Target, a putative orfan protein from Tupanvirus (possibly a single domain of it): MDYYHKYKKYKNKYLQQKGAARTVQQQYEDKLSILTERARKEIISIQFVNEILDFFKLSVQKSYDPEGMHILEDLLMSKFISDIADKKIVEPNIHQISVLIKKLNDQEYLKWYA

Starting binder, a nanobody of 122 residues: QVQLVETGGGLVQAGGSLRLSCAASGNSVIFTAMGWYRQAPGKQRELVAAILSGDFTFYADSVQGRFTISRDNAKNAVYLQMNSLTPEDTAVYFCNAYGLDEGENFERYEYWGQGTQVTVSS

Computed backbone of the complex, before any changes:
Amino acid sequence: MDYYHKYKKYKNKYLQQKGAARTVQQQYEDKLSILTERARKEIISIQFVNEILDFFKLSVQKSYDPEGMHILEDLLMSKFISDIADKKIVEPNIHQISVLIKKLNDQEYLKWYA
Amino acid sequence: QVQLVETGGGLVQAGGSLRLSCAASGNSVIFTAMGWYRQAPGKQRELVAAILSGDFTFYADSVQGRFTISRDNAKNAVYLQMNSLTPEDTAVYFCNAYGLDEGENFERYEYWGQGTQVTVSS
């Protein structure tokens, strides 16, 4: 288990122990962490990319973690390429997922910083 | 054509409760995410609550513990139970949803309701 994964595990345990209402920032970070771990493990699917698109749209008023969003986007793209190379994804899903990833990159990444 | 229709708004005394409902007219689109935003006069529209795929929920700090979002996928409807209301909750509440179009291009569409007024008197 690398230091990043261990850090996230202990952070999540600490937040659960507090048990109280969590800020929008904390809720955002928890969901981002879950999506990032799923991107490492799961075959990239249409449904999964749509879940990420839905999540990114929650930040329409402001971005809560632009660096974390960038990391997830890069991981998603790397994993998608790997899944294609391993023949875990085939047409027409390759095209459909590509369109969704393009929408992700075009719409959400940094539009709301300022 | 899909339109989101909010119901359940109105006037309530502080400490009271309201239940907002939002449903799509036509029932022809599957929504992947649904939520509620609010806008008070002179303020920016803010997230109140959202429910995503897998029933993952988000709540604004100011409503956590008092408001509960839920949905009925069979009816394409989302609900907001608002308890322990205060005058600071006075706003127009808007339903929001994302849906997927049928077809090979897999188009995504964003939908907004017209809004419903919630007024909490002291």

The site lay mostly on helices, mixing charged and polar target residues (Lys31, Asn50, Glu51, Asp54, Lys57) with hydrophobic ones (Ile34, Leu35, Leu53, Phe55, Leu58, Leu100). The nanobody reached it with all three CDR loops and some framework residues. Numbering runs sequentially along each chain rather than following an antibody scheme. Every structure and binding outcome here was computed, not measured.

Put simply, A33S was predicted to leave the binder sticking about as tightly as before. In CDR1, serine rested against the target's Asp54 just as alanine had, and its hydroxyl found no new partner. Backbone hydrogen bonds from the binder's Arg45 and Glu104 disappeared at no evident cost. The starting sequence remained the current lead.

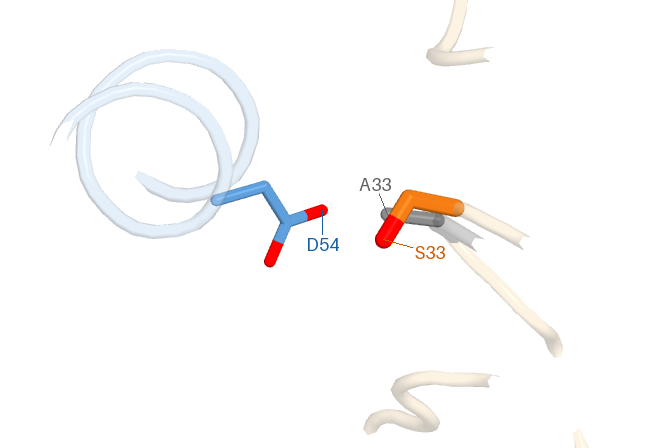
A33S beside the target's Asp54, with the old side chain in gray, the new one in orange and target residues in blue. These views use one predicted model apiece and draw its polar contacts as dashes; the text follows the consensus of the predictions, so the two can differ.

The next design paired T32K with S53K, and the predicted effect on affinity was severely detrimental. The binder's Thr32 (CDR1) had hydrogen-bonded to the target's Asp54, and its Ser53 (CDR2) had touched Glu51. Lysines might seem natural partners for those acids, yet no reliable binding mode emerged. One or both may have been too long for the space, and neither was kept.

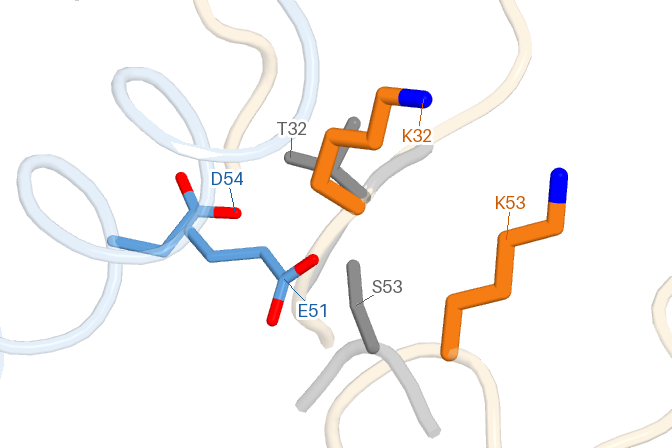
S53K and T32K overlaid on the earlier pose, with the target's Glu51 and Asp54.

With L100A and R108A swapped into CDR3, the design ended up a far weaker binder in the model and was discarded. The binder's Leu100 had lain against the target's Asn50. Arg108 had hydrogen-bonded to that asparagine, formed a salt bridge with Asp54 and leaned on the target's Leu53 and Leu100. Alanines offer little of this chemistry, which probably explains why the complex could no longer be modelled with confidence.

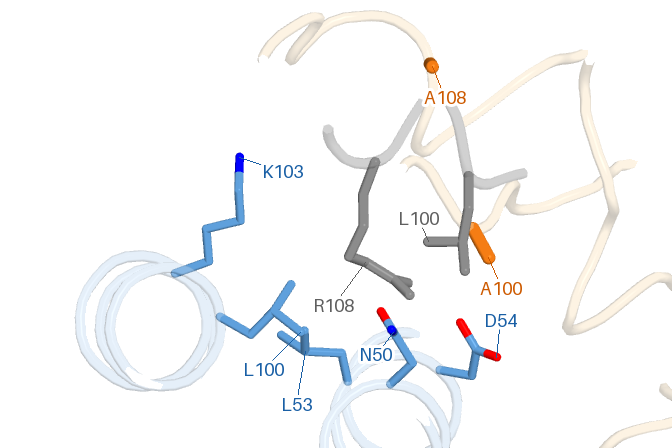
R108A and L100A overlaid on the earlier pose, with the target's Asn50, Leu53, Asp54, Leu100 and Lys103.

Y98Q, compared with the current lead, was predicted to enhance affinity. This CDR3 tyrosine had rested on the target's Lys57, whereas glutamine settled against Asp54. A slimmer, flexible polar side chain plausibly suited this charged patch better than an aromatic ring. The design became the current lead.

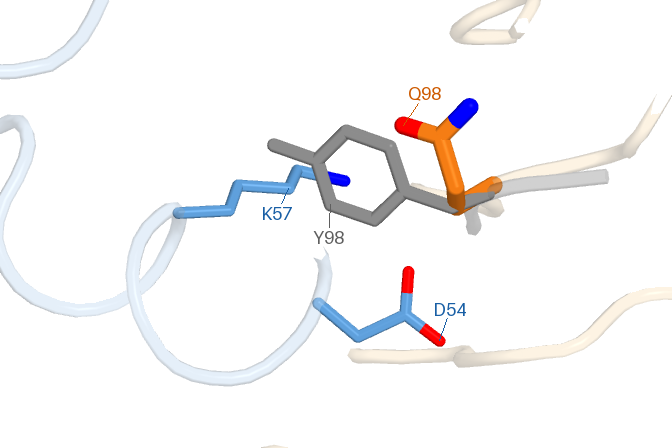
Y98Q with the target's Asp54 and Lys57.

The variant with L52F and R108S, set against the current lead, was a much weaker binder by prediction and was dropped. Leu52 in CDR2 had been touching the target's Phe55, while Arg108 engaged Asn50, Leu53 and Asp54. The variant had no dependable placement on the target. Losing the arginine again was a likely cause, although the larger ring at 52 could also have interfered.

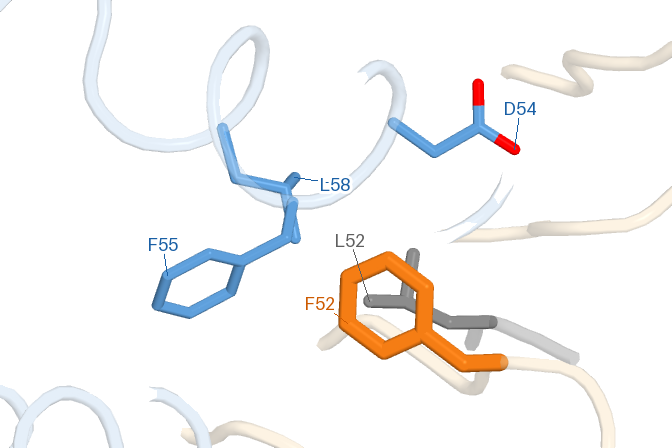
L52F with the target's Asp54, Phe55 and Leu58.

S53Y together with N96I was expected to weaken the complex, so the current lead stood. Tyrosine kept the serine's contact with the target's Glu51 and also reached Gln47, while the binder's Phe106 gained contact with the target's Leu100. Position 96, at the base of CDR3, had no stable contact in either form. These contacts did not explain the decline, a reminder that touching more of the target need not help.

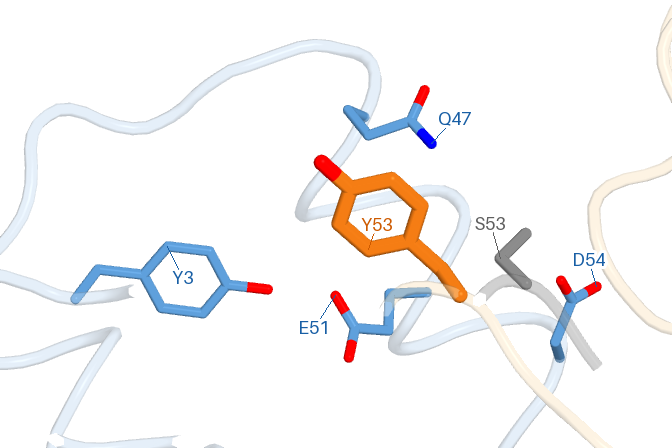
S53Y with the target's Tyr3, Gln47, Glu51 and Asp54.

Combining L100I with R108D made the binder stick less tightly in the prediction, and neither change was retained. Isoleucine touched the target's Leu100 instead of Asn50. Aspartate formed a salt bridge with the target's Lys103 but gave up the arginine's contacts with Asn50, Leu53 and Asp54, and the binder's Glu110 lost its salt bridge to Lys57. The new charge pair apparently could not repay those losses.

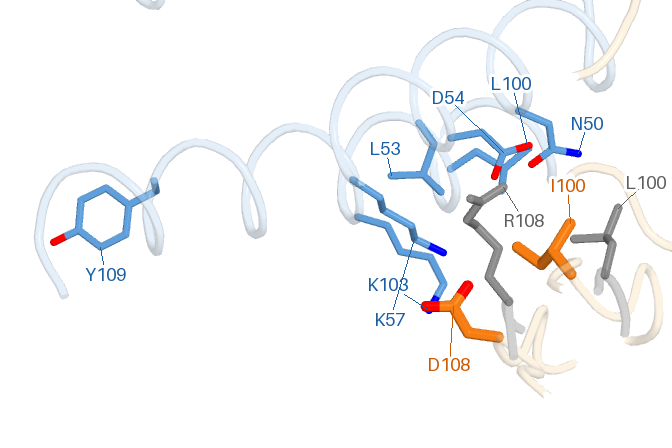
R108D and L100I with target residues including Asn50, Leu53, Asp54, Lys57, Leu100 and Lys103.

For I30F, no real effect on affinity was expected. Neither isoleucine nor phenylalanine at this CDR1 position made lasting contact with the target, so the ring presumably had nothing to contribute. The current lead kept Ile30.

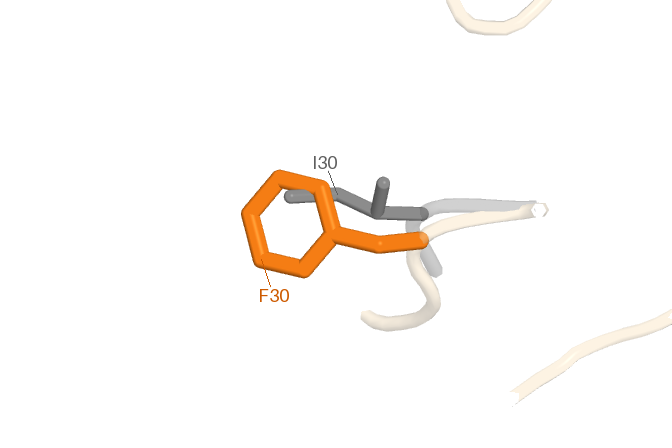
I30F, with no target residue near enough to be drawn.

Swapping in T32S and F106L gave a stronger predicted binder. Serine preserved the threonine's hydrogen bond to the target's Asp54 and added one to Asn50. In CDR3, leucine kept the phenylalanine's contact with the target's Gln96 and also met the target's Leu100. Trimming either side chain may have allowed a closer fit, but their contributions could not be separated. Both went into the current lead.

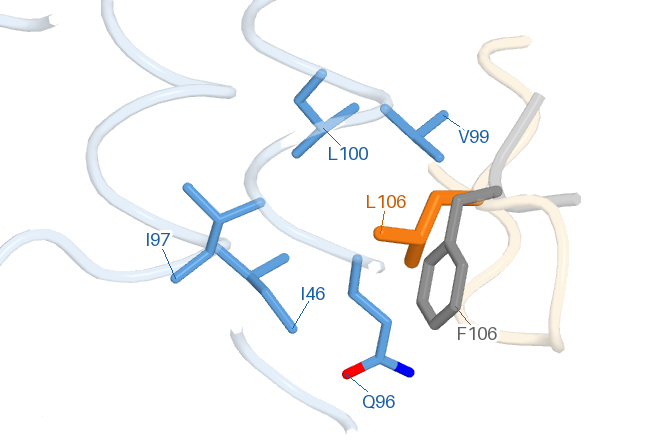
F106L with the target's Ile46, Gln96, Ile97, Val99 and Leu100.

V29Y with F56I was predicted to reduce affinity sharply, and the pair was set aside. Position 29 in CDR1 had no steady hold on the target before or after, and isoleucine at 56 in CDR2 touched the target's Lys31, as phenylalanine had. The framework's Gln64 traded a hydrogen bond with the target's Gln27 for contact with Arg22. Such modest differences hardly accounted for so large a drop.

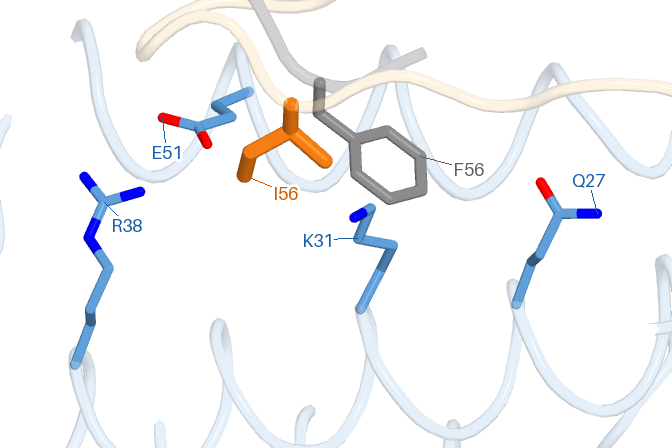
F56I with the target's Gln27, Lys31, Arg38 and Glu51.

The I30F variant, built on the updated lead, was modelled as a roughly equivalent binder. Position 30 still formed no stable contact with either side chain, and the change was not adopted.

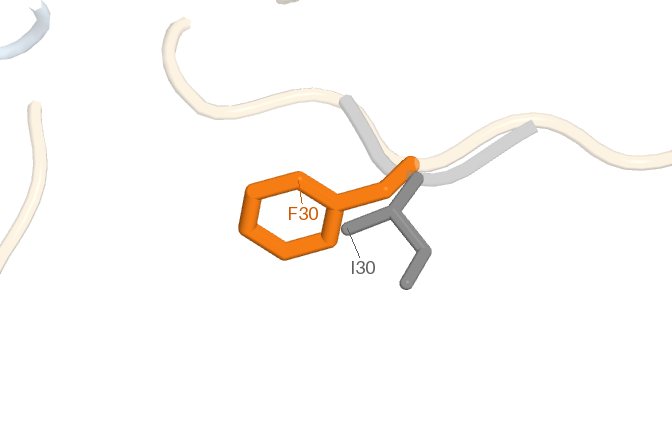
I30F, with no target residue within drawing range.

D55G together with F56I was expected to strengthen the complex. The binder's Asp55 had lacked a steady partner, and glycine only grazed the target's Glu51, but the nanobody shifted its position. Ile56 now reached the target's Ile34 and Leu35 as well as Lys31. The binder's Leu52 gained contact with Glu51 and Asp54, and its Ala33 made a backbone hydrogen bond to Asp54. In exchange, Ser53 left the target's Glu51, and Phe58 left Gln27 and Tyr28.

Glycine may have loosened CDR2, or removed a negative charge near Glu51, letting isoleucine find the hydrophobic patch. Since F56I had fared badly alongside V29Y, its value may have depended on its companion. This design became the current lead.

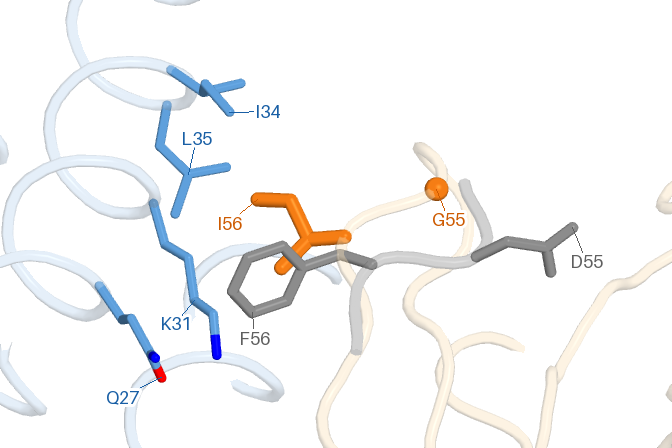
F56I and D55G with the target's Gln27, Lys31, Ile34 and Leu35.

Put simply, A33S with L106G left the predicted grip about where it was, and the current lead stayed. Serine reproduced alanine's contacts with the target's Asp54. Glycine surrendered the leucine's packing on the target's Gln96, Val99 and Leu100, but its backbone hydrogen-bonded to Lys103. The binder's Ser53 and Asp101 gained contacts, while Ser32 lost its bond to Asn50 and Gln98 let go of Asp54 and Lys57. The gains and losses seemed to cancel, suggesting that Leu106 was replaceable.

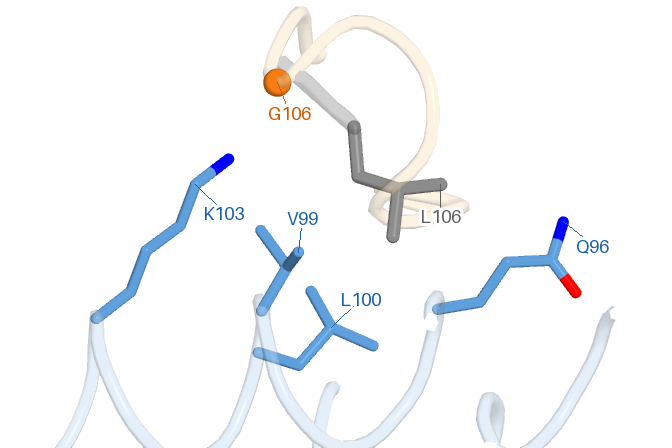
L106G with the target's Gln96, Val99, Leu100 and Lys103.

For G54S with E104D, the computed effect on affinity was strongly detrimental, and both were rejected. In CDR2, serine kept the glycine's backbone hydrogen bond to the target's Glu51 and added one through its side chain. However, the binder's Ala33 lost its backbone bond to the target's Asp54, Leu52 lost contact with that aspartate, and Phe58 came off Lys31. Either acid at 104 in CDR3 merely brushed the target's His95 and Val99. Serine may have distorted a turn that needed glycine, though it was not tested alone.

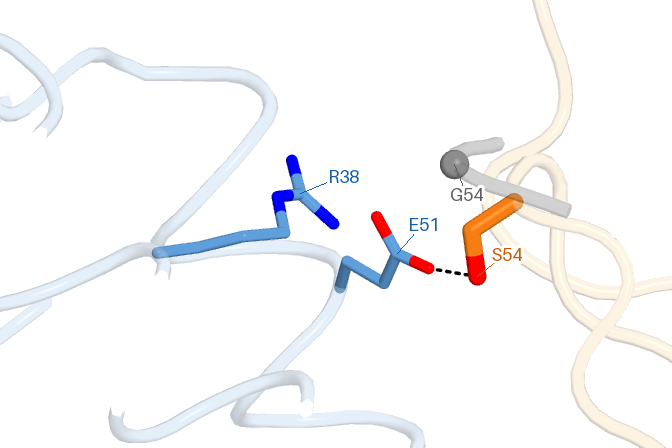
G54S with the target's Arg38 and Glu51.

With I30F swapped into this lead, the design was predicted to bind much as before. Isoleucine now skimmed the target's Ile46, Gln47 and Asn50, and phenylalanine lay against Gln47. The binder's Ser32 added packing on Asn50 and Ser53 a hydrogen bond to Glu51, but Ala33 lost its backbone bond to Asp54. With no net benefit, Ile30 stayed.

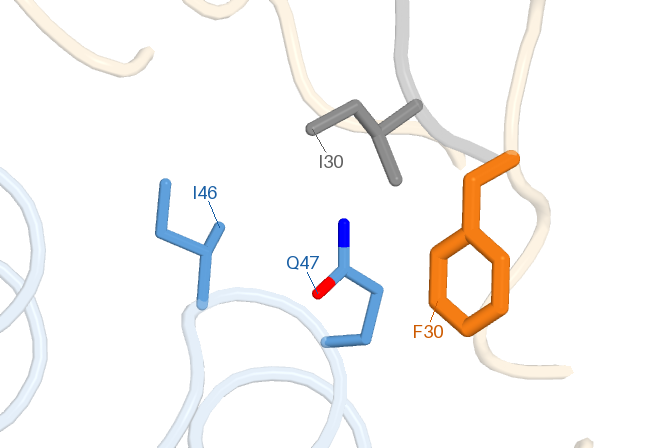
I30F with the target's Ile46 and Gln47.

S32G, compared with the current lead, was predicted to roughly preserve affinity and was not taken up. Glycine gave up the serine's hydrogen bonds to the target's Asn50 and Asp54, leaving only faint contact. Those bonds were apparently worth little overall, perhaps because polar groups can bond to water instead, so small size may have mattered more here than the hydroxyl.

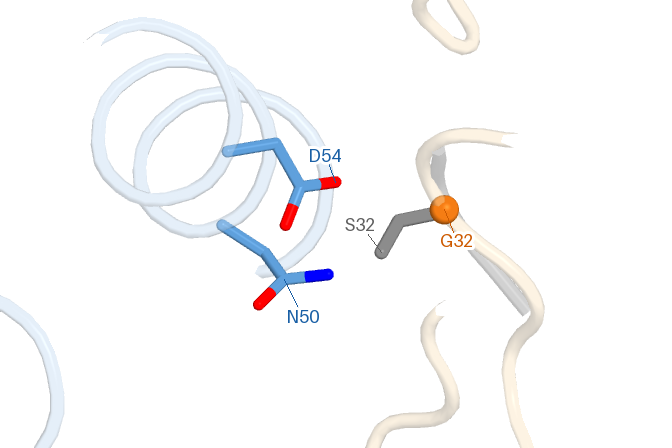
S32G with the target's Asn50 and Asp54.

The best design overall carried T32S, D55G, F56I, Y98Q and F106L. It had a confidently modelled interface and was predicted to bind far better than the starting nanobody.

Final sequence: QVQLVETGGGLVQAGGSLRLSCAASGNSVIFSAMGWYRQAPGKQRELVAAILSGGITFYADSVQGRFTISRDNAKNAVYLQMNSLTPEDTAVYFCNAQGLDEGENLERYEYWGQGTQVTVSS

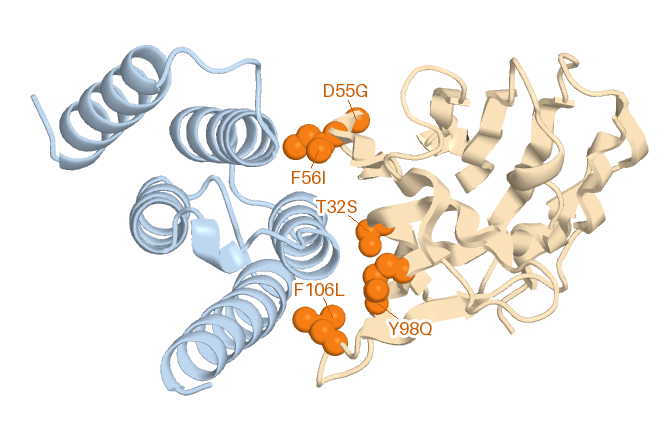
The whole final complex, with the target in pale blue, the binder in pale orange and side chains that differ from the start as orange spheres.

For this target, the predictions favored a binder gathered around the helix bearing Asn50, Glu51, Asp54 and Lys57. The binder's Arg108 looked central, offering a positive charge to Asp54, hydrogen bonds to Asn50 and a long stem to Leu53. Every design replacing it did worse, though each carried a second change. Nearby, the predictions favored glutamine over tyrosine at 98, against the target's Asp54 and Lys57, with the binder's Glu110 also pairing with Lys57. Small side chains suited binder positions 32 and 33.

On either side, the favored design used hydrophobic packing. In CDR2, Leu52 and Phe58 met the target's Phe55, and Ile56 covered Ile34 and Leu35, with flexible glycines at binder positions 54 and 55. In CDR3, the leucines at 100 and 106 met the target's Leu100, although 106 tolerated glycine and deserved less emphasis, as did position 30 in CDR1. The predictions argued for caution with long or bulky side chains at binder positions 29, 32, 52 and 53 and with any side chain at 54, all tested only in pairs. They also argued against accepting a new hydrogen bond or salt bridge without checking which contacts it displaced.